Tuning a minibinder against the methyltransferase RsmG

The target is bacterial ribosomal RNA small subunit methyltransferase G: MKELIKKEAAKLNIVLDDEQSVRFEKYYELLKEWNEKINLTAITEKNDVAVKHFADSLGLVLLNDNSIVKKIIAGESIKIIDVGTGAGFPAIPLKIAFPKLKVTMLDSLGKRVNFLNEVISELGLQDITALHGRAEDFAGPKAMRESFDLAVSRAVANMSTLSEYCIPYVKKGGYFIAYKSGEFAKGEEKEQSLKAIKVLGGELEEVKEYTLPETDYFRCFAVVKKDKPTPGKYPRKAGTPAKEPIA

The starting design is a 93-residue minibinder: MEFSEEEIKKMLDKATKFILNYVKSELSAKSVEVESMKVLEAEQESPDTYYFVVELKIRANGKRYFVQFDADQDPDSDEPYYMNVEIIKLPDE

Modelled complex:
């Protein structure tokens, strides 16, 4: 794993040191171990994990013209939330590669949060927290509303719904960046999301298409700029965004 | 409150339908045929939702795929909370 992730990161112009490579190896081993108990991922082959989980997560750096991504690449302390983080993707690979990131991970399943806490502990990661709950419940004024420079998500959801989960966490001038398949760039889901994004105080600034190195795996980023504060009624109560997406 | 078997099956069906539509779009396919389905986990996660981990073998565009998804589903929504979906192309046969 150590040499493999160094090679894959280098294709993204990321130079990992030995400590970072050891952290990726430990993460891979914890992922395999826990996956025997709680079904975290079907992707367990070493080369596939290095590409489809680790390198895919690090793909954020391909947005090298984006003001927040430039700061991350420069090693600045950026406050990031990962909504629906699952087994820690993209948050944990980003944190290992960019140690000054201040990371909050959010997931609705307690079993996955237990796994994330073990990864944080075993890797000795600092300034990273895993929270158990729903996105709708932590975006209140007394909690984490509009307190992040960047929200990311690789979670599968309709873009209107995902926008209501993520945009309320982003401060004005920050970004929400969704990891999507390349089909998002061509599909009706993109067009159908524009109203929700605007209502939530954002604008779809860019859809960046790319293919992971040495693959035919077609991906994109949906890049949402936070232009205005999110109206106080959003996010709506837990369950409503999925049941009745903003249209 | 516990859900009945019928309610759990309805929630599983909703999650599976959503995932199959997502997979159809991801593969740019006109249709998706389910060859097999295995429920790896099914448990109540909250008073209002049920958590599933599901394994599918499918055929689309004349090719075979393995799909694993997890979903937290309620009885009233067409879309699950916080999903993960993994699509792996299988060898040709």
């Amino acid at each position: 794993m150590k040499e493999l992730i160094k090679k894959e990161a280098a294709k993204l112009n990321i130079v990992l040191d030995d400590e970072q490579s050891v952290r990726f190896e430990k993460y891979y081993e914890l992922l395999k171990e826990w996956n025997e108990k709680i079904n975290l991922t079907a992707i367990t082959e070493k080369n596939d994990v290095a590409v489809k989980h680790f390198a895919d997560s690090l793909g954020l750096v391909l947005l090298n013209d984006n003001s927040i991504v430039k700061k991350i690449i420069a090693g600045e302390s950026i406050k990031i939330i990962d909504v629906g983080t699952g087994a820690g993707f993209p948050a944990i690979p980003l944190k290992i590669a960019f140690p000054k990131l201040k990371v909050t991970m959010l997931d609705s399943l307690g079993k996955r949060v237990n796994f994330l806490n073990e990864v944080i502990s075993e890797l000795g990661l600092q300034d990273i927290t895993a929270l158990h709950g729903r996105a709708e419940d932590f975006a209140g004024p007394k909690a984490m509303r509009e307190s992040f420079d960047l929200a990311v998500s690789r979670a599968v959801a309709n873009m209107s719904t995902l926008s209501e989960y993520c945009i309320p966490y982003v401060k004005k001038g920050g970004y929400f960046i969704a990891y999507k398949s390349g089909e998002f760039a061509k599909g009706e889901e993109k067009e159908q999301s524009l109203k929700a994004i605007k209502v939530l105080g954002g604008e779809l600034e860019e859809v960046k298409e790319y293919t992971l190195p040495e693959t035919d795996y077609f991906r994109c980023f949906a890049v949402v700029k936070k232009d205005k504060p999110t109206p106080g009624k959003y996010p709506r109560k837990a369950g409503t965004p999925a049941k009745e997406p903003i249209a | 409150m516990e859900f009945s078997e019928e309610e759990i099956k309805k929630m599983l069906d909703k999650a599976t339908k959503f995932i199959l539509n997502y997979v159809k779009s991801e593969l740019s396919a006109k249709s998706v045929e389910v060859e097999s389905m295995k429920v790896l986990e099914a448990e109540q996660e909250s008073p209002d939702t049920y958590y599933f981990v599901v394994e599918l073998k499918i055929r689309a565009n004349g090719k075979r795929y393995f799909v694993q998804f997890d979903a937290d589903q309620d009885p009233d929504s067409d879309e699950p909370y916080y999903m993960n979906v993994e699509i792996i192309k299988l060898p040709d046969e």

At the site, the binder's fourth strand reaches from the target's T41–I43 loop to G84, V156 and Y165. Its other strands face target N39, A42, L109 and the basic residues K111 and R112, while its first helix meets target V156 and S181. All structures and binding effects here come from computationally building and evaluating interfaces, and none is measured.

Each round tests substitutions in the binder against the current lead, initially the starting design.

1. What does L40F do where the first strand's leucine rests against target N39? Result: it is predicted to be damaging. Phenylalanine only grazes N39, and neighbouring binder E41 loses its hydrogen bond to that residue. The rigid ring probably fits this edge less well than leucine.

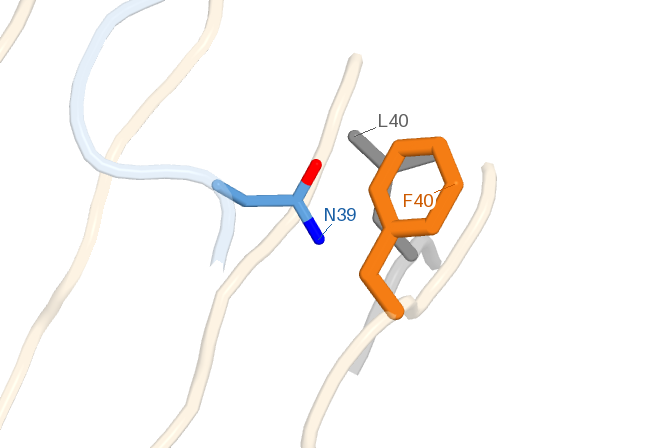
L40F beside target N39, with the old side chain gray, the new one orange and target residues blue. In every panel, a dashed line is a polar contact in that particular model; the discussion ignores those that don't recur across predictions.

2. Can Y81I and Y82K replace the fourth strand's tyrosines? Y81 contacts target R134, E136 and Y165, while Y82 sits among target V83, G84, S108, A135 and Y165. Result: the design is less likely to bind, by the model. I81 touches target A242 and makes a backbone hydrogen bond to Y165. K82 forms a salt bridge with target D107, close to positively charged R112. These contacts apparently fail to compensate for those lost, though either substitution could be responsible.

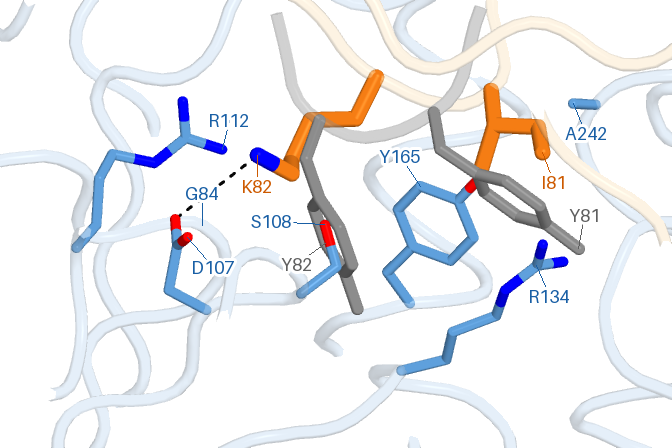
Y81I and Y82K with target G84, D107, R112, Y165 and A242.

3. What if Y81G alone removes the ring lying against target R134, E136 and Y165? Result: the substitution is predicted to be tolerated, and the lead stays. Glycine makes only faint contacts, but binder Y82 gains contact with target A155 and a hydrogen bond to the S108 backbone. That rearrangement may offset the missing ring.

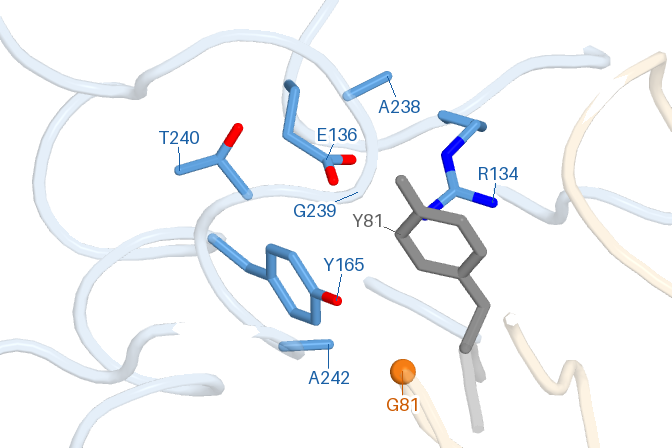
Y81G with target R134, E136, Y165 and A242.

4. How do Y22M and Q68M fare, replacing a helix tyrosine on target V156 and a third-strand glutamine on target A42? Result: the pair is predicted to be damaging. M22 meets target A157, and M68 meets target N39 and T41. The binder shifts, losing contacts with target E183, L109 and R112, which suggests that one or both original residues help seat it.

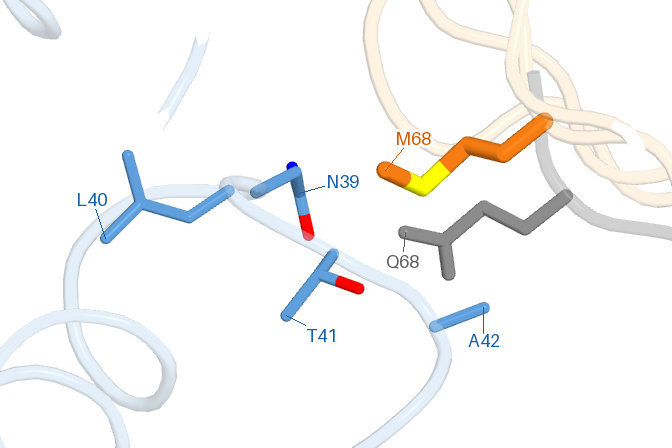
Q68M beside target N39, L40, T41 and A42.

5. What follows from E43I and Q68E, where E43 forms a salt bridge with target K111 and Q68 touches target A42? Result: by the model, binding becomes less likely. E68 gains a hydrogen bond to the A42 backbone, but I43 has no lasting partner, and binder E41 loses its bond to target N39. The lost polar contacts plausibly outweigh the gain.

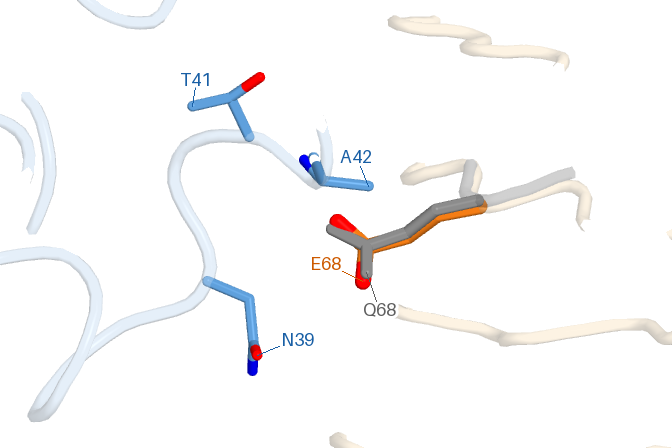
Q68E beside target N39, T41 and A42.

6. What about Y51D with D72L? In the middle strands, Y51 leans on target L109 and hydrogen-bonds to R112, while D72 skims target S108 and R134. Result: the pair is predicted to be tolerated, without displacing the lead. D51 still touches L109, and L72 remains peripheral. The tyrosine's bond to R112 therefore seems dispensable.

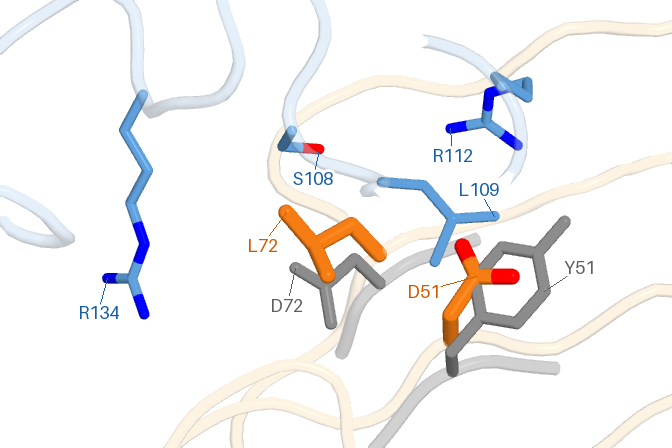
Y51D and D72L with target S108, L109, R112 and R134.

7. Is there room for S28Y and V85W, enlarging a loop serine bonded to target E183 and a fourth-strand valine on target V156? Result: the combination is predicted to be damaging. W85 stays on V156, while Y28 exchanges the hydrogen bond for contact with target F218. That exchange or the added bulk may account for the cost.

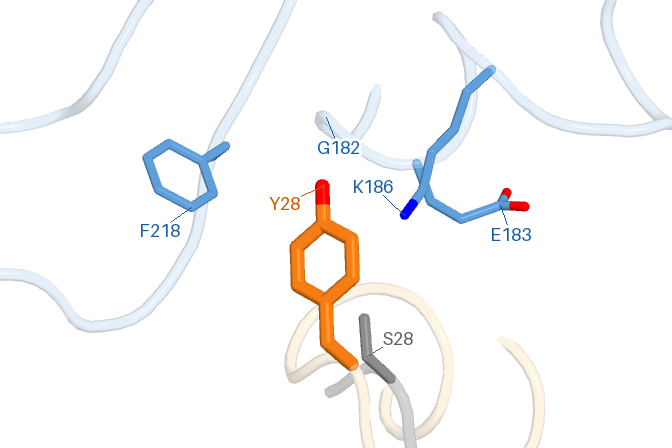
S28Y with target G182, E183, K186 and F218.

8. What does V85F alone do to the valine's contact with target V156? Result: modelled binding is about as likely as before, so the lead is kept. Phenylalanine also rests on V156, suggesting that this hydrophobic contact can accommodate a ring without benefiting from it.

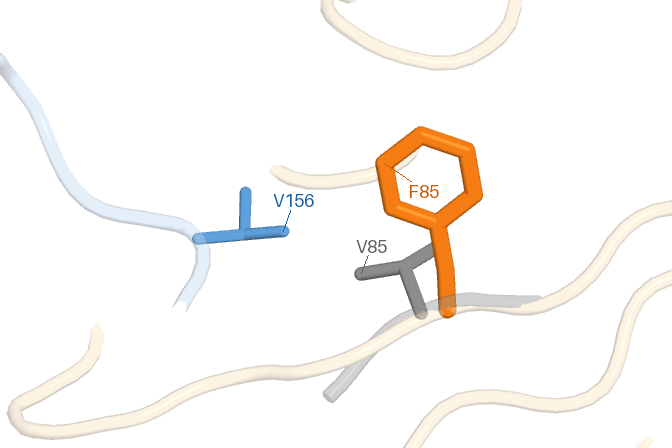
V85F beside target V156.

9. How does S28Y behave alongside L40W, changing the residues that meet target E183 and N39, respectively? Result: this design is less likely to bind, by the model. Y28 keeps the hydrogen bond this time, and W40 touches N39. However, binder E41 loses its bond to N39, as in round 1, so a ring at position 40 may disturb its neighbour.

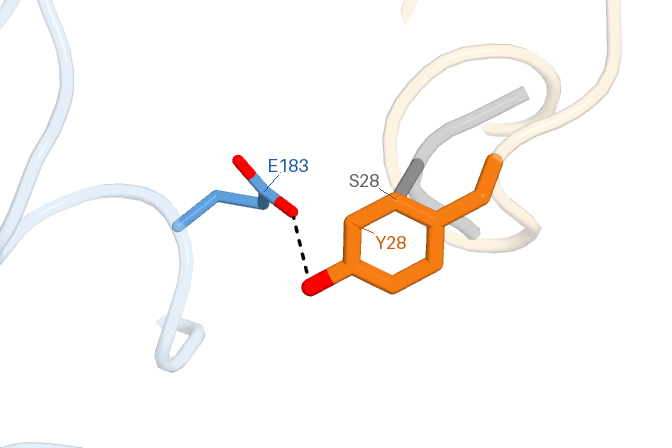
S28Y beside target E183.

10. Does it matter if E45Q neutralizes the first-strand glutamate lying against target L109? Result: the change is predicted to be tolerated, and the lead stands. Glutamine hydrogen-bonds to the backbone of target S108. A negative charge appears unnecessary here.

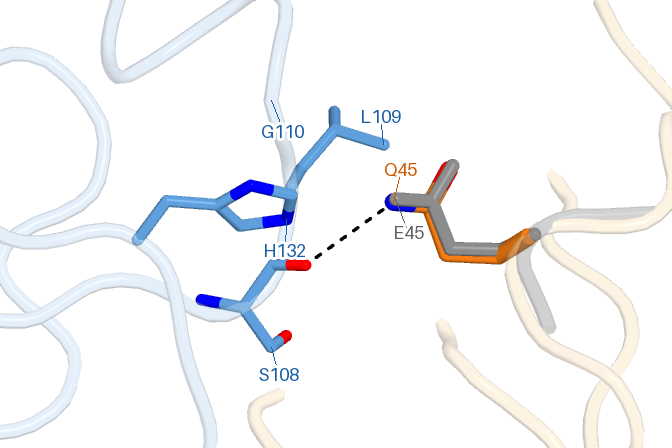
E45Q with target S108, L109, G110 and H132.

11. What happens with N84D and E86H in the fourth strand? N84 lightly brushes target G86 and R112, whereas E86 hydrogen-bonds to target T41, H53 and the A42 backbone. Result: the pair is predicted to be severely damaging. D84 makes little contact. H86 still lies against the loop but keeps only the bond to T41, probably because histidine cannot mimic a carboxylate accepting hydrogen bonds from several directions.

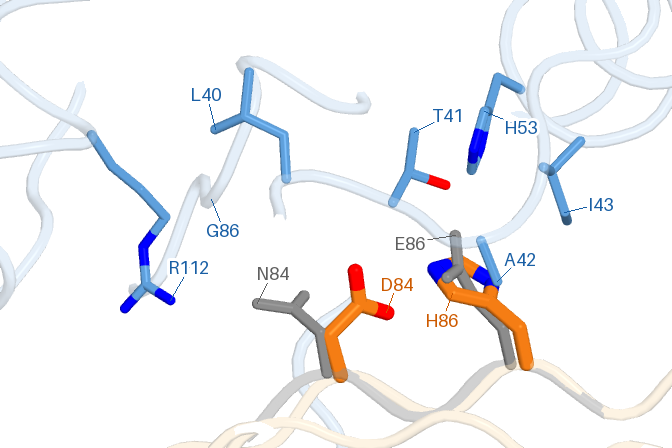
N84D and E86H with target T41, A42, I43, H53, G86 and R112.

12. What does E86A do on its own, trimming the side chain that bonds to target T41, A42 and H53? Result: the design is far less likely to bind, by the model. Alanine retains only a contact with target I43. This isolates position 86 and points to its hydrogen bonds as an anchor of the interface.

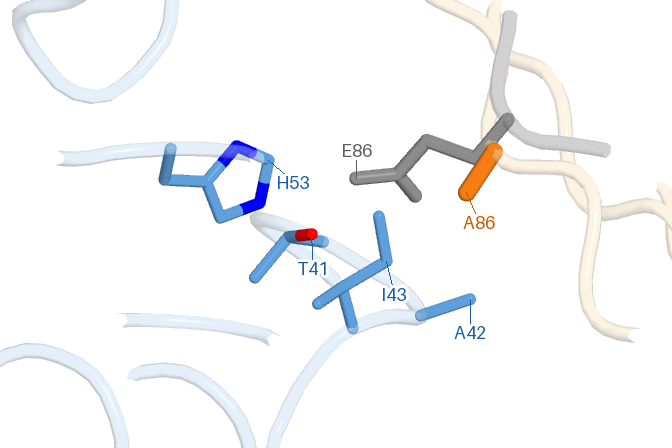
E86A with target T41, A42, I43 and H53.

13. What if E45D keeps the charge but shortens the side chain touching target L109? Result: it is predicted to be tolerated, leaving the lead unchanged. Aspartate scarcely reaches target S108 and L109. Together with round 10, this suggests an undemanding position.

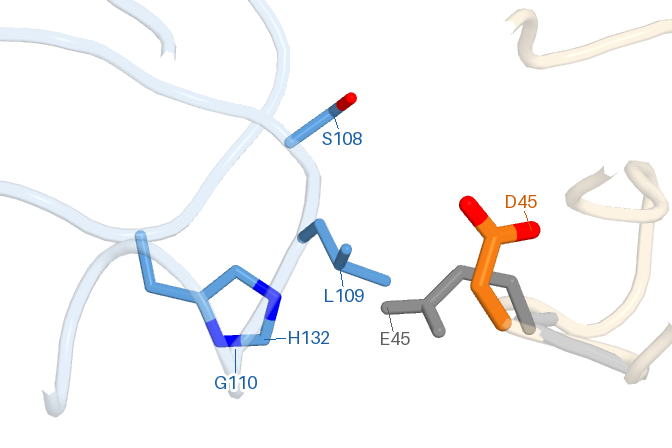
E45D with target S108, L109, G110 and H132.

14. How do I19V and D76G fare? Helix residue I19 has no persistent target contact, and loop residue D76 lies against target K243. Result: the pair is predicted to be advantageous and becomes the current lead. V19 stays off the interface, and G76 hardly reaches K243. Nearby, binder D74 gains a salt bridge with target R134, while binder D72 and E79 gain hydrogen bonds to target S108 and T161, respectively. Flexible glycine may let the loop settle, though V19 could also contribute.

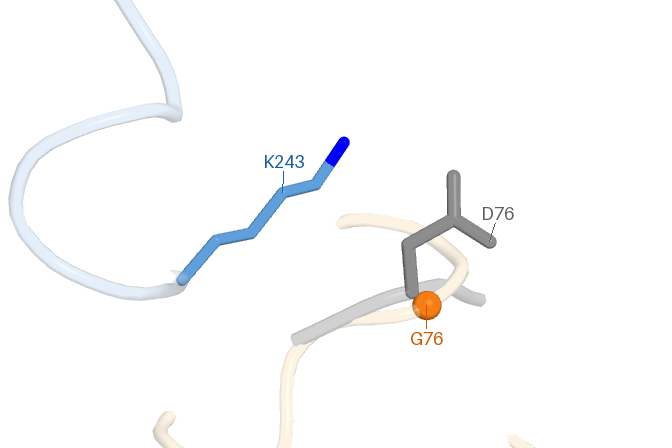
D76G beside target K243.

15. What comes of M1H and D70S, changing a terminus with no stable target contact and a third-strand aspartate salt-bridged to target R112? Result: binding is more likely, by the model, and both substitutions join the lead. H1 finds no partner, S70 only grazes R112, and binder Y51 loses its bond to that arginine. The contacts do not explain the gain.

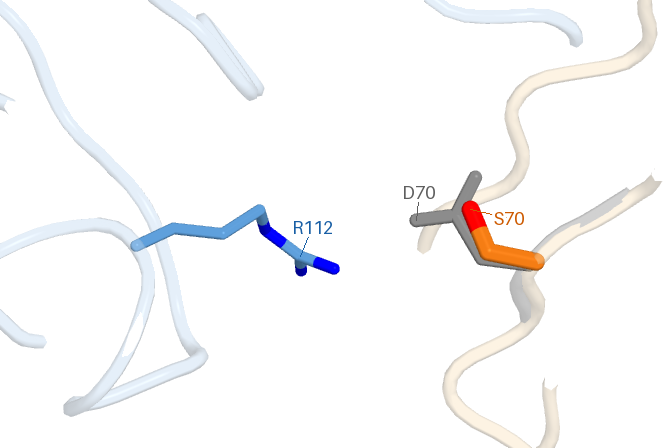
D70S beside target R112.

16. Can E41N and E79H stand in for two glutamates? E41 bonds to target N39 and pairs with K111, while loop residue E79 bonds to target T161 and the N158 backbone. Result: the substitutions are predicted to be damaging and are dropped. N41 merely brushes N39, and H79 barely reaches target A242. The reach and charge of glutamate probably matter at one or both positions.

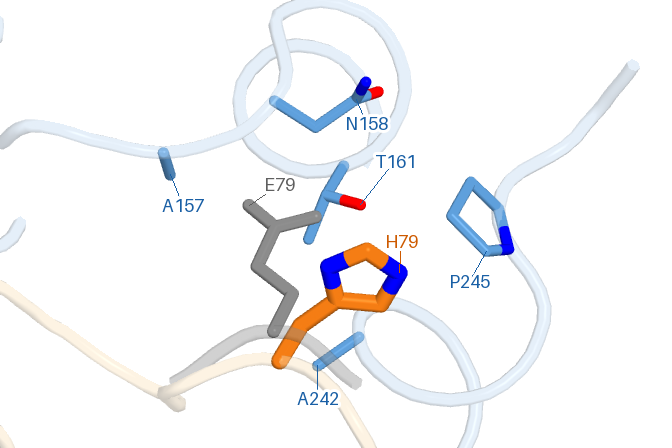
E79H with target A157, N158, T161, A242 and P245.

17. What does Y82R do where the lead's tyrosine now contacts target G84, G86, R112 and A155? Result: it is predicted to be advantageous and enters the lead. Arginine forms a salt bridge with target D107 and a hydrogen bond to the G84 backbone, despite the nearby positive charge of R112. Lysine also reached D107 in round 2 but lacked that backbone bond, so arginine's broader hydrogen-bonding group may be the difference. The comparison is imperfect, since that variant carried Y81I and came from an earlier lead.

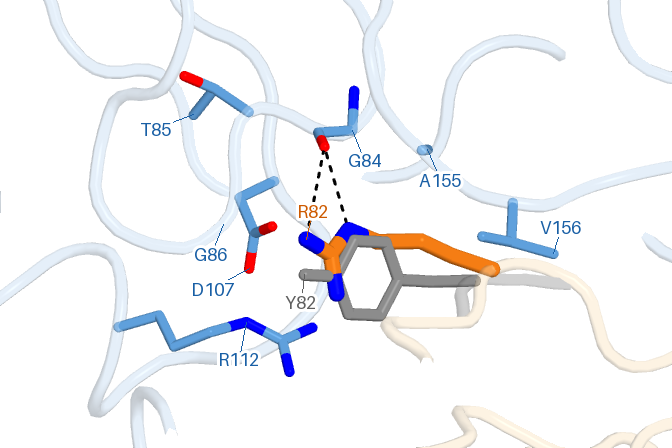
Y82R with target G84, G86, D107, R112 and A155.

The best design carries M1H, I19V, D70S, D76G and Y82R. By the model, it is far more likely to bind than the starting design, and its interface is predicted with confidence.

Its sequence is: HEFSEEEIKKMLDKATKFVLNYVKSELSAKSVEVESMKVLEAEQESPDTYYFVVELKIRANGKRYFVQFSADQDPGSDEPYRMNVEIIKLPDE

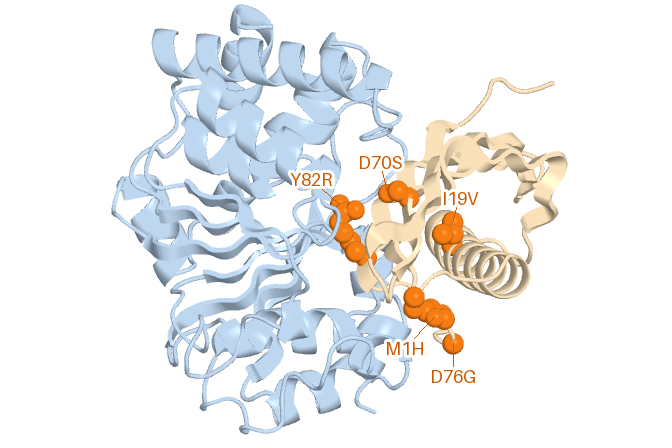
The final complex, with the target pale blue, the binder pale orange and side chains that differ from the start as orange spheres.

Against this target, the predictions most clearly favor two fourth-strand residues: glutamate at binder position 86, bonded to target T41 and the A42 backbone, and arginine at 82, reaching target D107 and G84. Binder Y22, M83 and V85 provide hydrophobic contact around target V156, with phenylalanine also tolerated at 85.

Around that centre, the predictions favor glutamates at binder 41 and 43 facing target K111, and at 79 facing target N158 and T161, although this evidence comes from paired substitutions. The same caveat applies to the small residues favored at 70 and 76. Binder positions 45, 51 and 81 appear more forgiving.

The predictions argue against alanine or histidine at 86, aromatic rings at 40 and possibly 28, and methionines at 22 and 68 together. They also favor preserving the hydrogen bond from binder E41 to target N39, since every variant that loses it is modelled as less likely to bind.